# Substitutions in a minibinder against a HigA family antidote protein

A helical tyrosine, flanked by a methionine from a nearby loop, is the most distinctive residue of the site considered here. It belongs to the target, an addiction module antidote protein of the HigA family from Oxalobacteraceae, and the starting design is a 91-residue minibinder that lies across it. All structures and outcomes below are model predictions, untested by experiment.

Target sequence: MEANMITMHPGEYLFLSYVEPYKISHEELADRLGLPLQVVEGLLAEEIELTAEMAVRLELAFDRSAMSWMDMQAAHDVMQARKKVDTATVRPFVFPVRADAA

Starting binder: ESREEKLKKAIVFQLQDLKERIRRLKPDMTKEEYNYLTSMLRDIEEKAQDADADTLKEIMEMLQELEKPVNEVKRKVRRRRRRRRGRRRRR

A model of the two together, with the target as the first chain:
Amino acid sequence: MEANMITMHPGEYLFLSYVEPYKISHEELADRLGLPLQVVEGLLAEEIELTAEMAVRLELAFDRSAMSWMDMQAAHDVMQARKKVDTATVRPFVFPVRADAA
Amino acid sequence: ESREEKLKKAIVFQLQDLKERIRRLKPDMTKEEYNYLTSMLRDIEEKAQDADADTLKEIMEMLQELEKPVNEVKRKVRRRRRRRRGRRRRR
């Protein structure tokens, strides 16, 4: 029954899971990730997308797989796209059931 | 949305993600690997049901600790799959 996916921007997850509970400063995070401060702040503010390179840096820093970070970004992107797609503009294929019942 | 509700959302997301990753690896896991990982997830789920804010932080830490054994099992599964392919291909 858990068909609905809960999604999060990777910046929100990074904040809630690491930055806030461990009180990591933005400067320390940037230093440990080897990224400019403005990039780290953009990610935490959800103003930029997580790239594969950033995902590898997060894997190295937090021992959480780069693929898991990329899956999170992809799920978030799909959920945002679901909000934008007008379902009336898309007509599903409907394949007739071939039967002799009627 | 309160801070507690956001943290609960992150925990539910992480549980869903870990369960899906384990299901994808299951065909090539040992029984012992599968039982270990799923028993830890079950313990976390039970702990999360009526958790207060301090307990939610502990649960997030427990979920983060589970990443290491999941990644190690993934690495072993990949090695098992590669060895099966190598034996059958035989160059």

The tyrosine is target Y13. Initially, binder helix 1 places A10, F13 and Q14 against it, while K9 rests on target I6 and M8. Binder R3 pairs with target E20, and binder D17 and E67 with target R64. From helix 3, binder M60 and Q64 meet target S17 and Y18. Each trial alters the best binder so far, called the template, and is compared with it.

## Trial 1: F13→W/Q14→S

Adding F13→W/Q14→S to the binder should make binding much tighter. In helix 1, the tryptophan keeps the phenylalanine's contacts with target Y13 and M72 and extends to D71. The serine retains a hydrogen bond to target Y13 but gives up the one to R64. Elsewhere, binder L7 settles against target L16, and binder Q64 bonds to target Y22. A broader ring beside a smaller neighbour may improve the fit, although their contributions cannot be separated. The variant becomes the template.

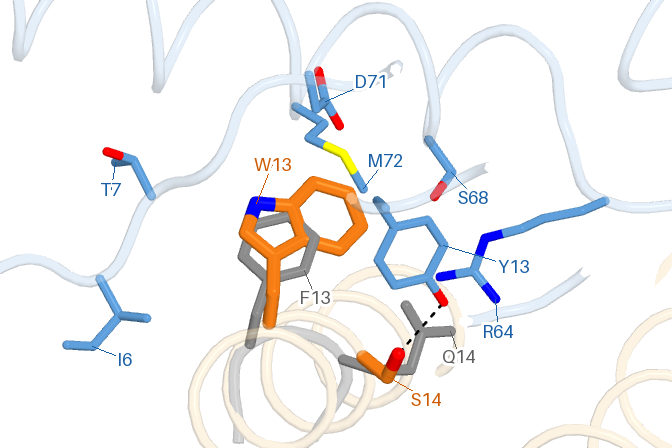
F13→W/Q14→S near target Y13, R64, D71 and M72, with old side chains in gray, new ones in orange and target residues in blue. Each close-up shows one of several predicted models, with close polar atoms joined by dashes; the description keeps to bonds found in a majority of the models.

## Trial 2: L15→I/Q64→M

The L15→I/Q64→M variant shows better predicted binding. Position 15, in helix 1, has no lasting target contact with either side chain. In helix 3, methionine trades the glutamine's hydrogen bonds to target Y22 and the S17 backbone for packing against P21 and Y22, while binder M60 leaves target S17. A flexible nonpolar chain plausibly suits these two rings, though an indirect effect of the isoleucine remains possible. Both substitutions are kept.

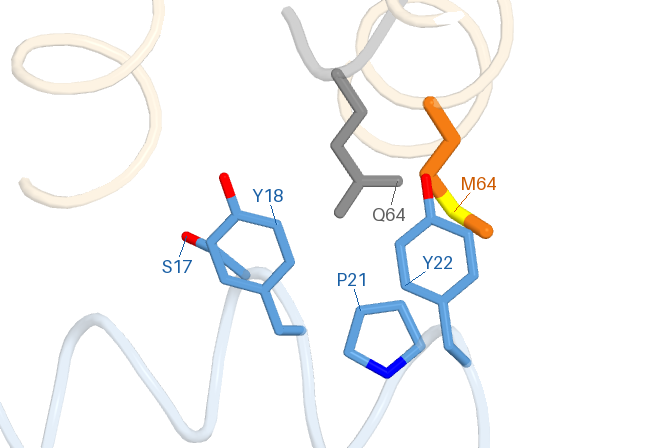
Q64→M beside target S17, Y18, P21 and Y22.

## Trial 3: D17→N

The computed outcome of D17→N is a gain in binding to the target. This helix 1 residue loses its salt bridge to target R64 but still lies against it, and now hydrogen-bonds to the backbone of target D63. Binder R21 gains a salt bridge to D63, while binder W13 loses touch with target D71. The neutral amide can donate a hydrogen bond, and it probably sits more comfortably near an acidic residue than a carboxylate does. N17 joins the template.

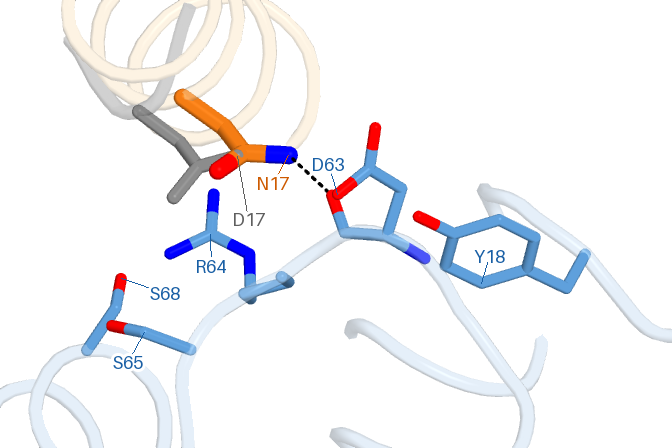
D17→N beside target D63, R64, S65 and S68.

## Trial 4: M60→Y

Computed against the template, M60→Y is strongly negative for binding. The helix 3 methionine only grazes target L16, whereas tyrosine presses on L16, S17 and P21 and bonds to the backbone of L16 and S17. Meanwhile, binder N17 loses its backbone bond to target D63, and binder R21 its packing there. In this template, the ring may be accommodated at the expense of the D63 contacts. The substitution is not retained.

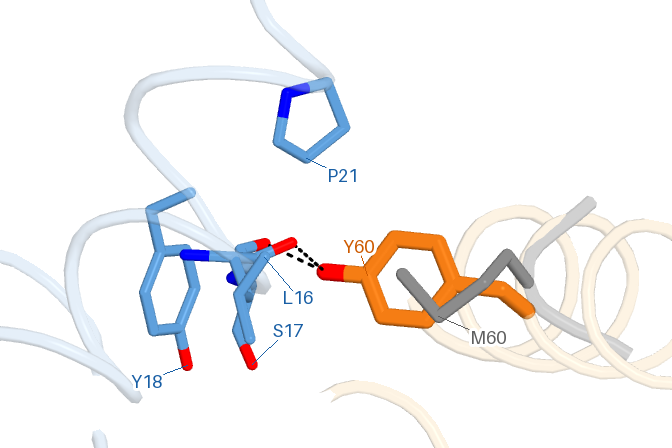
M60→Y beside target L16, S17 and P21.

## Trial 5: W13→I/R21→H

The W13→I/R21→H variant is predicted to bind the target far less strongly than the template. Binder W13 lies against target M8, Y13 and M72, bonds to the I6 backbone and uses its own backbone to bond to R64. Isoleucine keeps only the packing on M8 and Y13. Histidine scarcely reaches target D63, so the salt bridge disappears, and binder N17 switches from D63 to target S68. Lost aromatic surface and lost charge could both contribute, and the template stands.

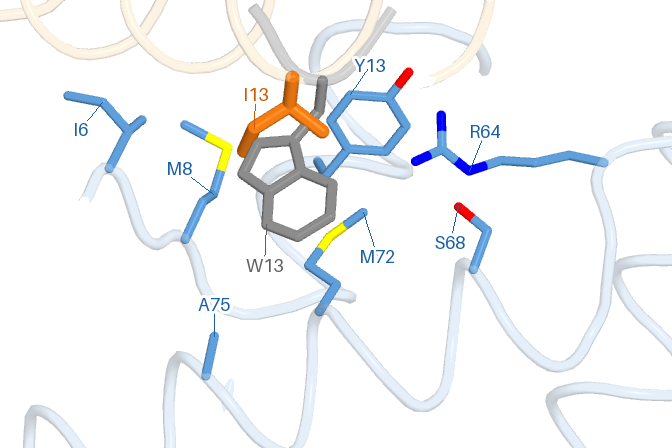
W13→I among target I6, M8, Y13, R64 and M72.

## Trial 6: N17→S/R21→Q/R24→K/M60→S

Upon N17→S/R21→Q/R24→K/M60→S, the complex is expected to form far less readily. Serine 17 bonds to target R64 and S68 instead of the D63 backbone, and the other three new side chains make no sustained target contact. Binder W13 also loses its hold on target I6, M8 and R64. Binder N71 and R75 now reach target D63, but apparently do not compensate for the weakened helix 1 contacts. No single substitution can be blamed, and none is kept.

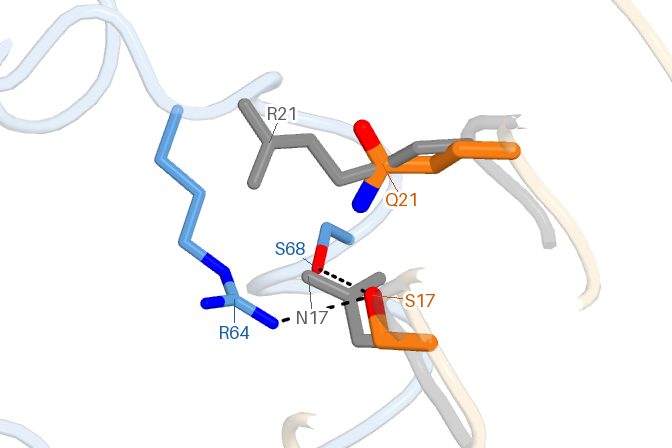
N17→S/R21→Q near target R64 and S68, with the old binder laid onto the new pose.

## Trial 7: W13→F/R82→W

Adding W13→F/R82→W should make binding much weaker. Phenylalanine fits against target I6, T7, M8, Y13 and M72, but the hydrogen bonds from position 13 are gone, as is the bond from binder N17 to target D63. Position 82, in helix 3, stays clear of the target before and after. The missing bonds may matter, but the loss cannot be assigned to phenylalanine alone. The template is unchanged.

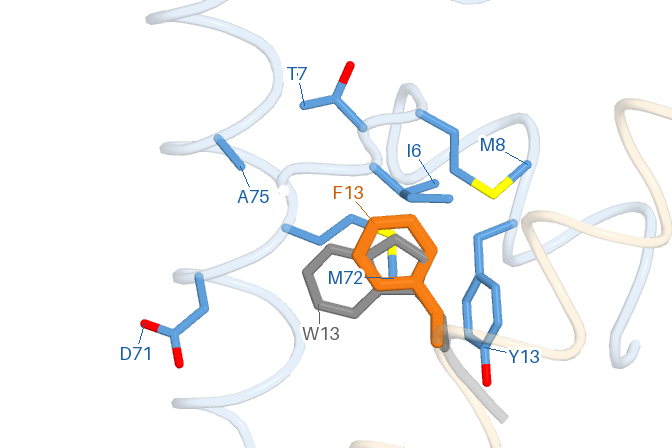
W13→F among target I6, T7, M8, Y13 and M72.

## Trial 8: W13→F/K57→P

The W13→F/K57→P variant shows much poorer predicted binding. Here phenylalanine touches only target Y13 and M72, and both binder N17 and R21 lose contacts with target D63. Position 57 does not engage the target, but proline lacks the backbone hydrogen a helix needs and may distort helix 3. Both substitutions are discarded.

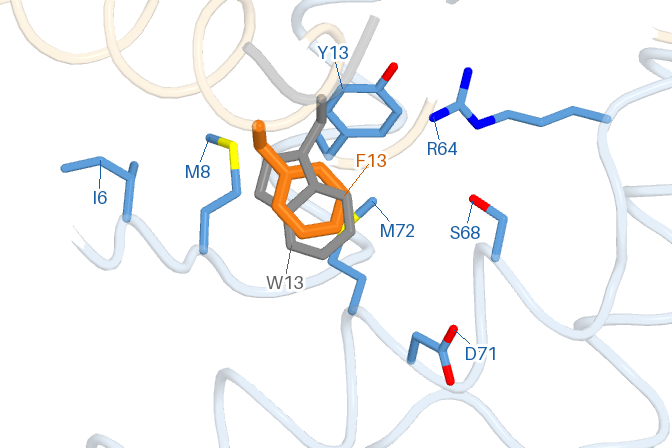
W13→F near target I6, M8, Y13 and M72.

## Trial 9: A10→R/N17→S/R24→E/M64→L

The predicted outcome of A10→R/N17→S/R24→E/M64→L is a large loss of binding, with no reliable placement of the binder. In the template, binder A10 nestles against target M8, Y13 and L16, where a long, charged arginine would probably be crowded. The variant also replaces the asparagine that bonds to target D63 and the methionine on target P21 and Y22, and reverses a charge near target S65. The cause remains uncertain, and the template stays.

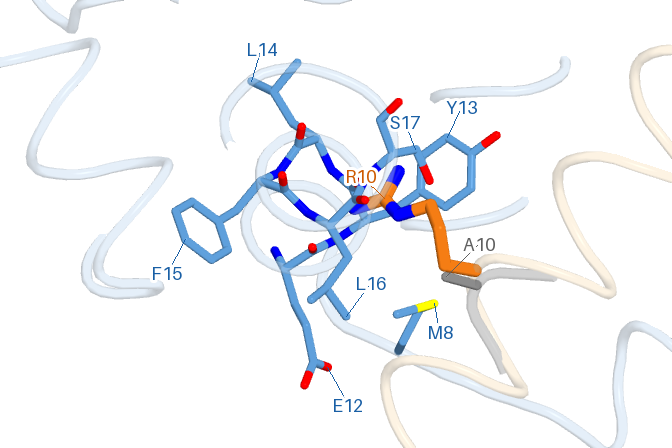
A10→R near target M8, Y13 and L16, with the variant laid onto the earlier design's pose.

## Trial 10: W13→F/L56→I/M60→Y/K68→A

Computed against the template, W13→F/L56→I/M60→Y/K68→A is positive for binding. Phenylalanine loses the bond to the target I6 backbone, but packs against I6, T7, M8, Y13 and M72 and preserves the backbone bond to R64. Tyrosine 60 bonds to the backbone of target L16 and rests on P21. Positions 56 and 68, in helix 3, remain away from the target, and binder E1 no longer approaches the like-charged target E12.

W13→F and M60→Y both appeared earlier in variants that fared much worse, so their value seems to depend on context. This time the bond from binder N17 to target D63 survives, although the contacts do not reveal why. All four substitutions enter the template.

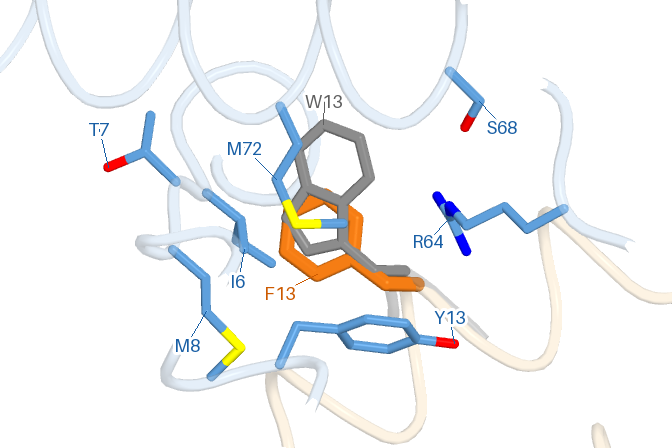
W13→F among target I6, T7, M8, Y13, R64 and M72.

## Trial 11: K74→Y

The K74→Y variant is predicted to bind far less strongly than the template. The helix 3 lysine forms a salt bridge with target D63, whereas the uncharged tyrosine lies against S65. The binder shifts, bringing its R21 near the like-charged target R64, separating its K6 from target E12 and lifting its L7 off target L16. The salt bridge may therefore help to position the whole binder. K74 is retained.

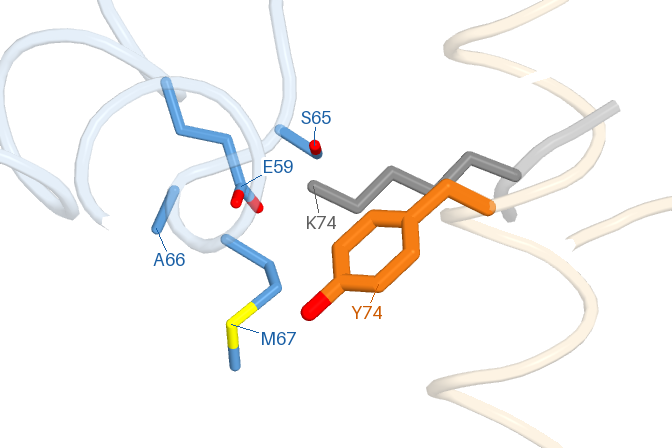
K74→Y near target E59, S65, A66 and M67, with the old binder laid onto the new pose.

## Trial 12: F13→R/E67→Q

Upon F13→R/E67→Q, the complex is predicted to form far less readily, and no dependable pose emerges. Binder E67 only brushes target Y22, whereas F13 occupies the largely nonpolar patch around target M8, Y13 and M72. Placing a charge there, close to target R64, is the likelier cause, though it is not tested alone. The variant is set aside.

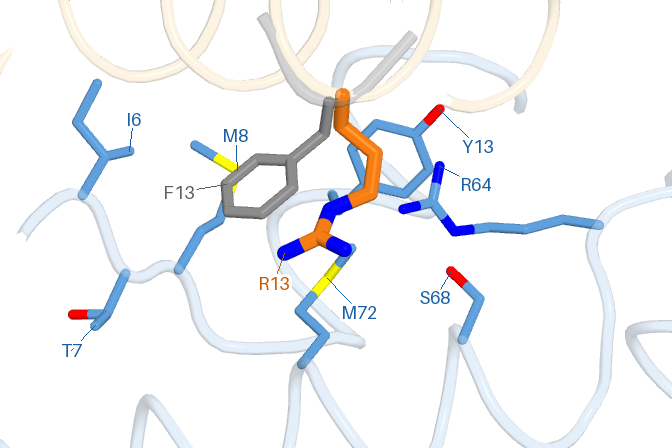
F13→R near target M8, Y13, R64 and M72, with the variant laid onto the earlier design's pose.

## Trial 13: R3→L/F13→V

Adding R3→L/F13→V should weaken binding greatly. Early in helix 1, leucine forfeits the salt bridge to target E20 and makes only glancing contact with L16. Valine still touches target I6, T7 and M72 but no longer M8 or Y13. The binder moves, and its K9 and A10 lose contacts with target T7 and L16, respectively. As with isoleucine, a branched aliphatic chain seems a poor replacement for a ring, though the lost charge may contribute. Neither substitution is kept.

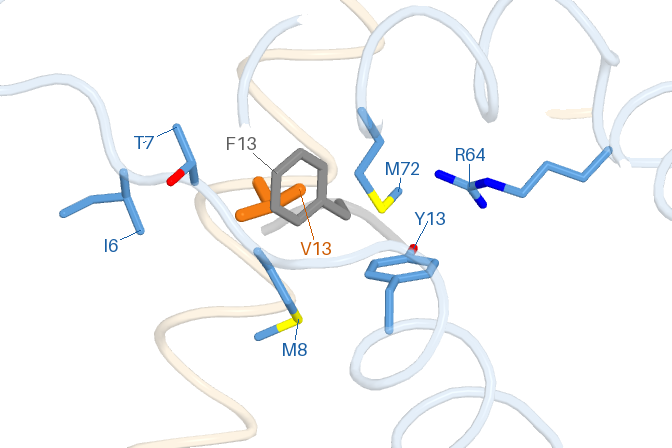
F13→V among target I6, T7, M8, Y13 and M72.

## Trial 14: K6→S

The K6→S variant shows essentially unchanged predicted binding. The helix 1 lysine lies along target E12 and forms a salt bridge with it. Serine offers a hydrogen bond instead, while binder E1 moves near the same glutamate. A positive charge thus seems dispensable here if another polar contact replaces it. With no clear gain, K6 remains.

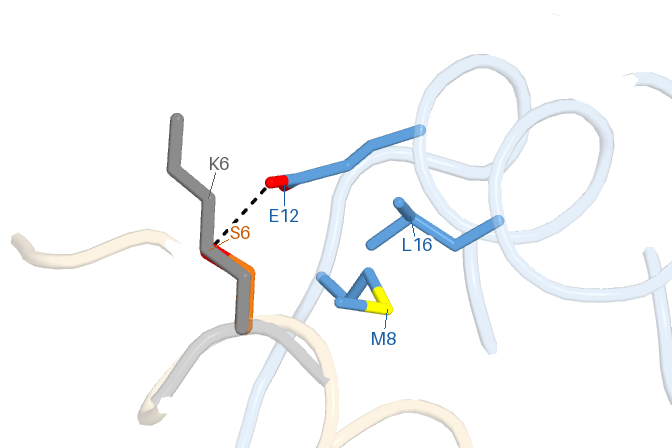
K6→S near target M8, E12 and L16.

## Trial 15: K6→Q

The computed outcome of K6→Q is a large loss of binding, and the binder cannot be placed with certainty. Glutamine removes the salt bridge to target E12, but so does serine, which is tolerated. The contacts do not explain the difference. The template again keeps K6.

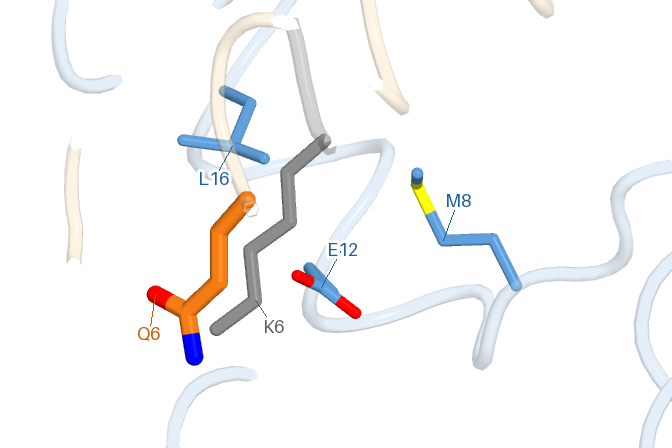
K6→Q near target M8, E12 and L16.

## Trial 16: K6→R/A10→G/R24→G/K74→R

Computed against the template, K6→R/A10→G/R24→G/K74→R is strongly negative for binding and yields no trustworthy pose. The arginines preserve the charges facing target E12 and D63. The glycines remove the methyl group that meets target M8, Y13 and L16 and the side chain of binder R24, which pairs with D63. They may also loosen helix 1, but these explanations cannot be separated. The template stands.

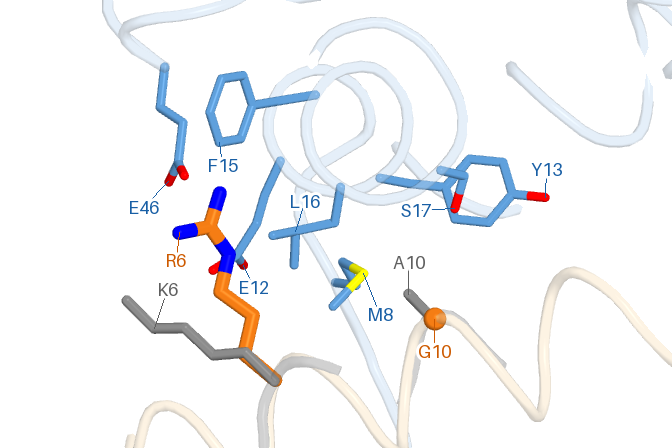
K6→R/A10→G near target M8, E12, Y13 and L16, with the variant laid onto the earlier design's pose.

## Trial 17: K9→Y/N17→W

The K9→Y/N17→W variant is expected to bind far less strongly than the template. Tyrosine keeps the lysine's packing against target I6 and M8 but loses its bond to the T7 backbone. Tryptophan spreads over target Y13, R64, S68, W69 and M72, giving up the bond to the D63 backbone. The added surface apparently does not repay the loss of these specific interactions, and neither substitution is adopted.

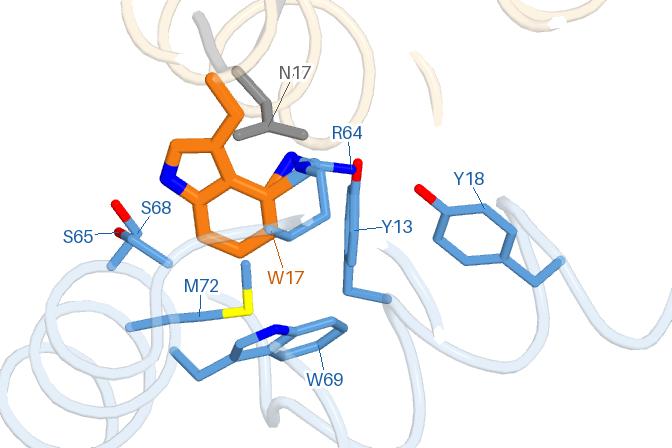
N17→W among target Y13, R64, S68, W69 and M72.

## The resulting design

The best design is that of trial 10, which has a confidently modelled interface and is predicted to bind far better than the start. It carries Q14→S, L15→I, D17→N, L56→I, M60→Y, Q64→M and K68→A, with position 13 returned to phenylalanine.

Final binder: ESREEKLKKAIVFSIQNLKERIRRLKPDMTKEEYNYLTSMLRDIEEKAQDADADTIKEIYEMLMELEAPVNEVKRKVRRRRRRRRGRRRRR

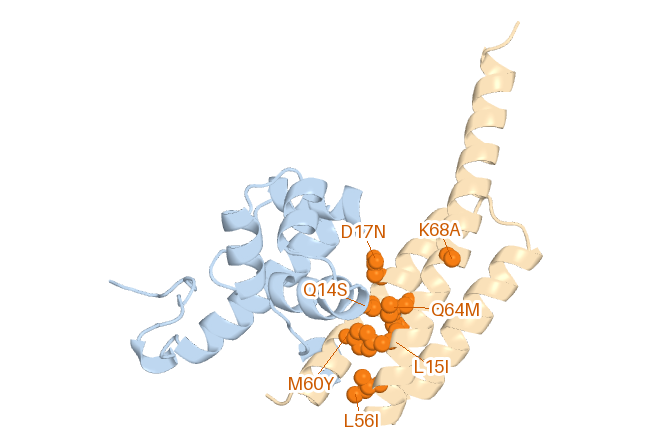
The final complex, with the target in pale blue, the binder in pale orange and side chains that differ from the start as orange spheres.

## What the target asks of a binder

The predictions favor a helix laid across target I6, M8, Y13, L16 and M72. Binder position 13 suits an aromatic ring, phenylalanine or tryptophan according to context, accompanied by a small alanine at 10 and a serine at 14 that bonds to target Y13. Binder L7 and V12 extend this nonpolar face. From helix 3, methionine at 64 covers target P21 and Y22, while tyrosine at 60 is favored only in combination with other substitutions.

Around this core, the models prefer a neutral amide at binder position 17 for the backbone of target D63, and positive side chains at 21, 24 and 74 for its carboxylate. Binder K9 bonds to the target T7 backbone, R3 pairs with target E20, and either lysine or serine at 6 serves target E12.

The predictions disfavor glutamine at binder position 6 and tyrosine at 74, each tested alone. With less certainty, because they come in combinations, they also argue against charged or branched aliphatic residues at 13, replacing A10, and putting proline or glycine into the helices. Extra bulk appears to offer little when it costs the interactions with target D63.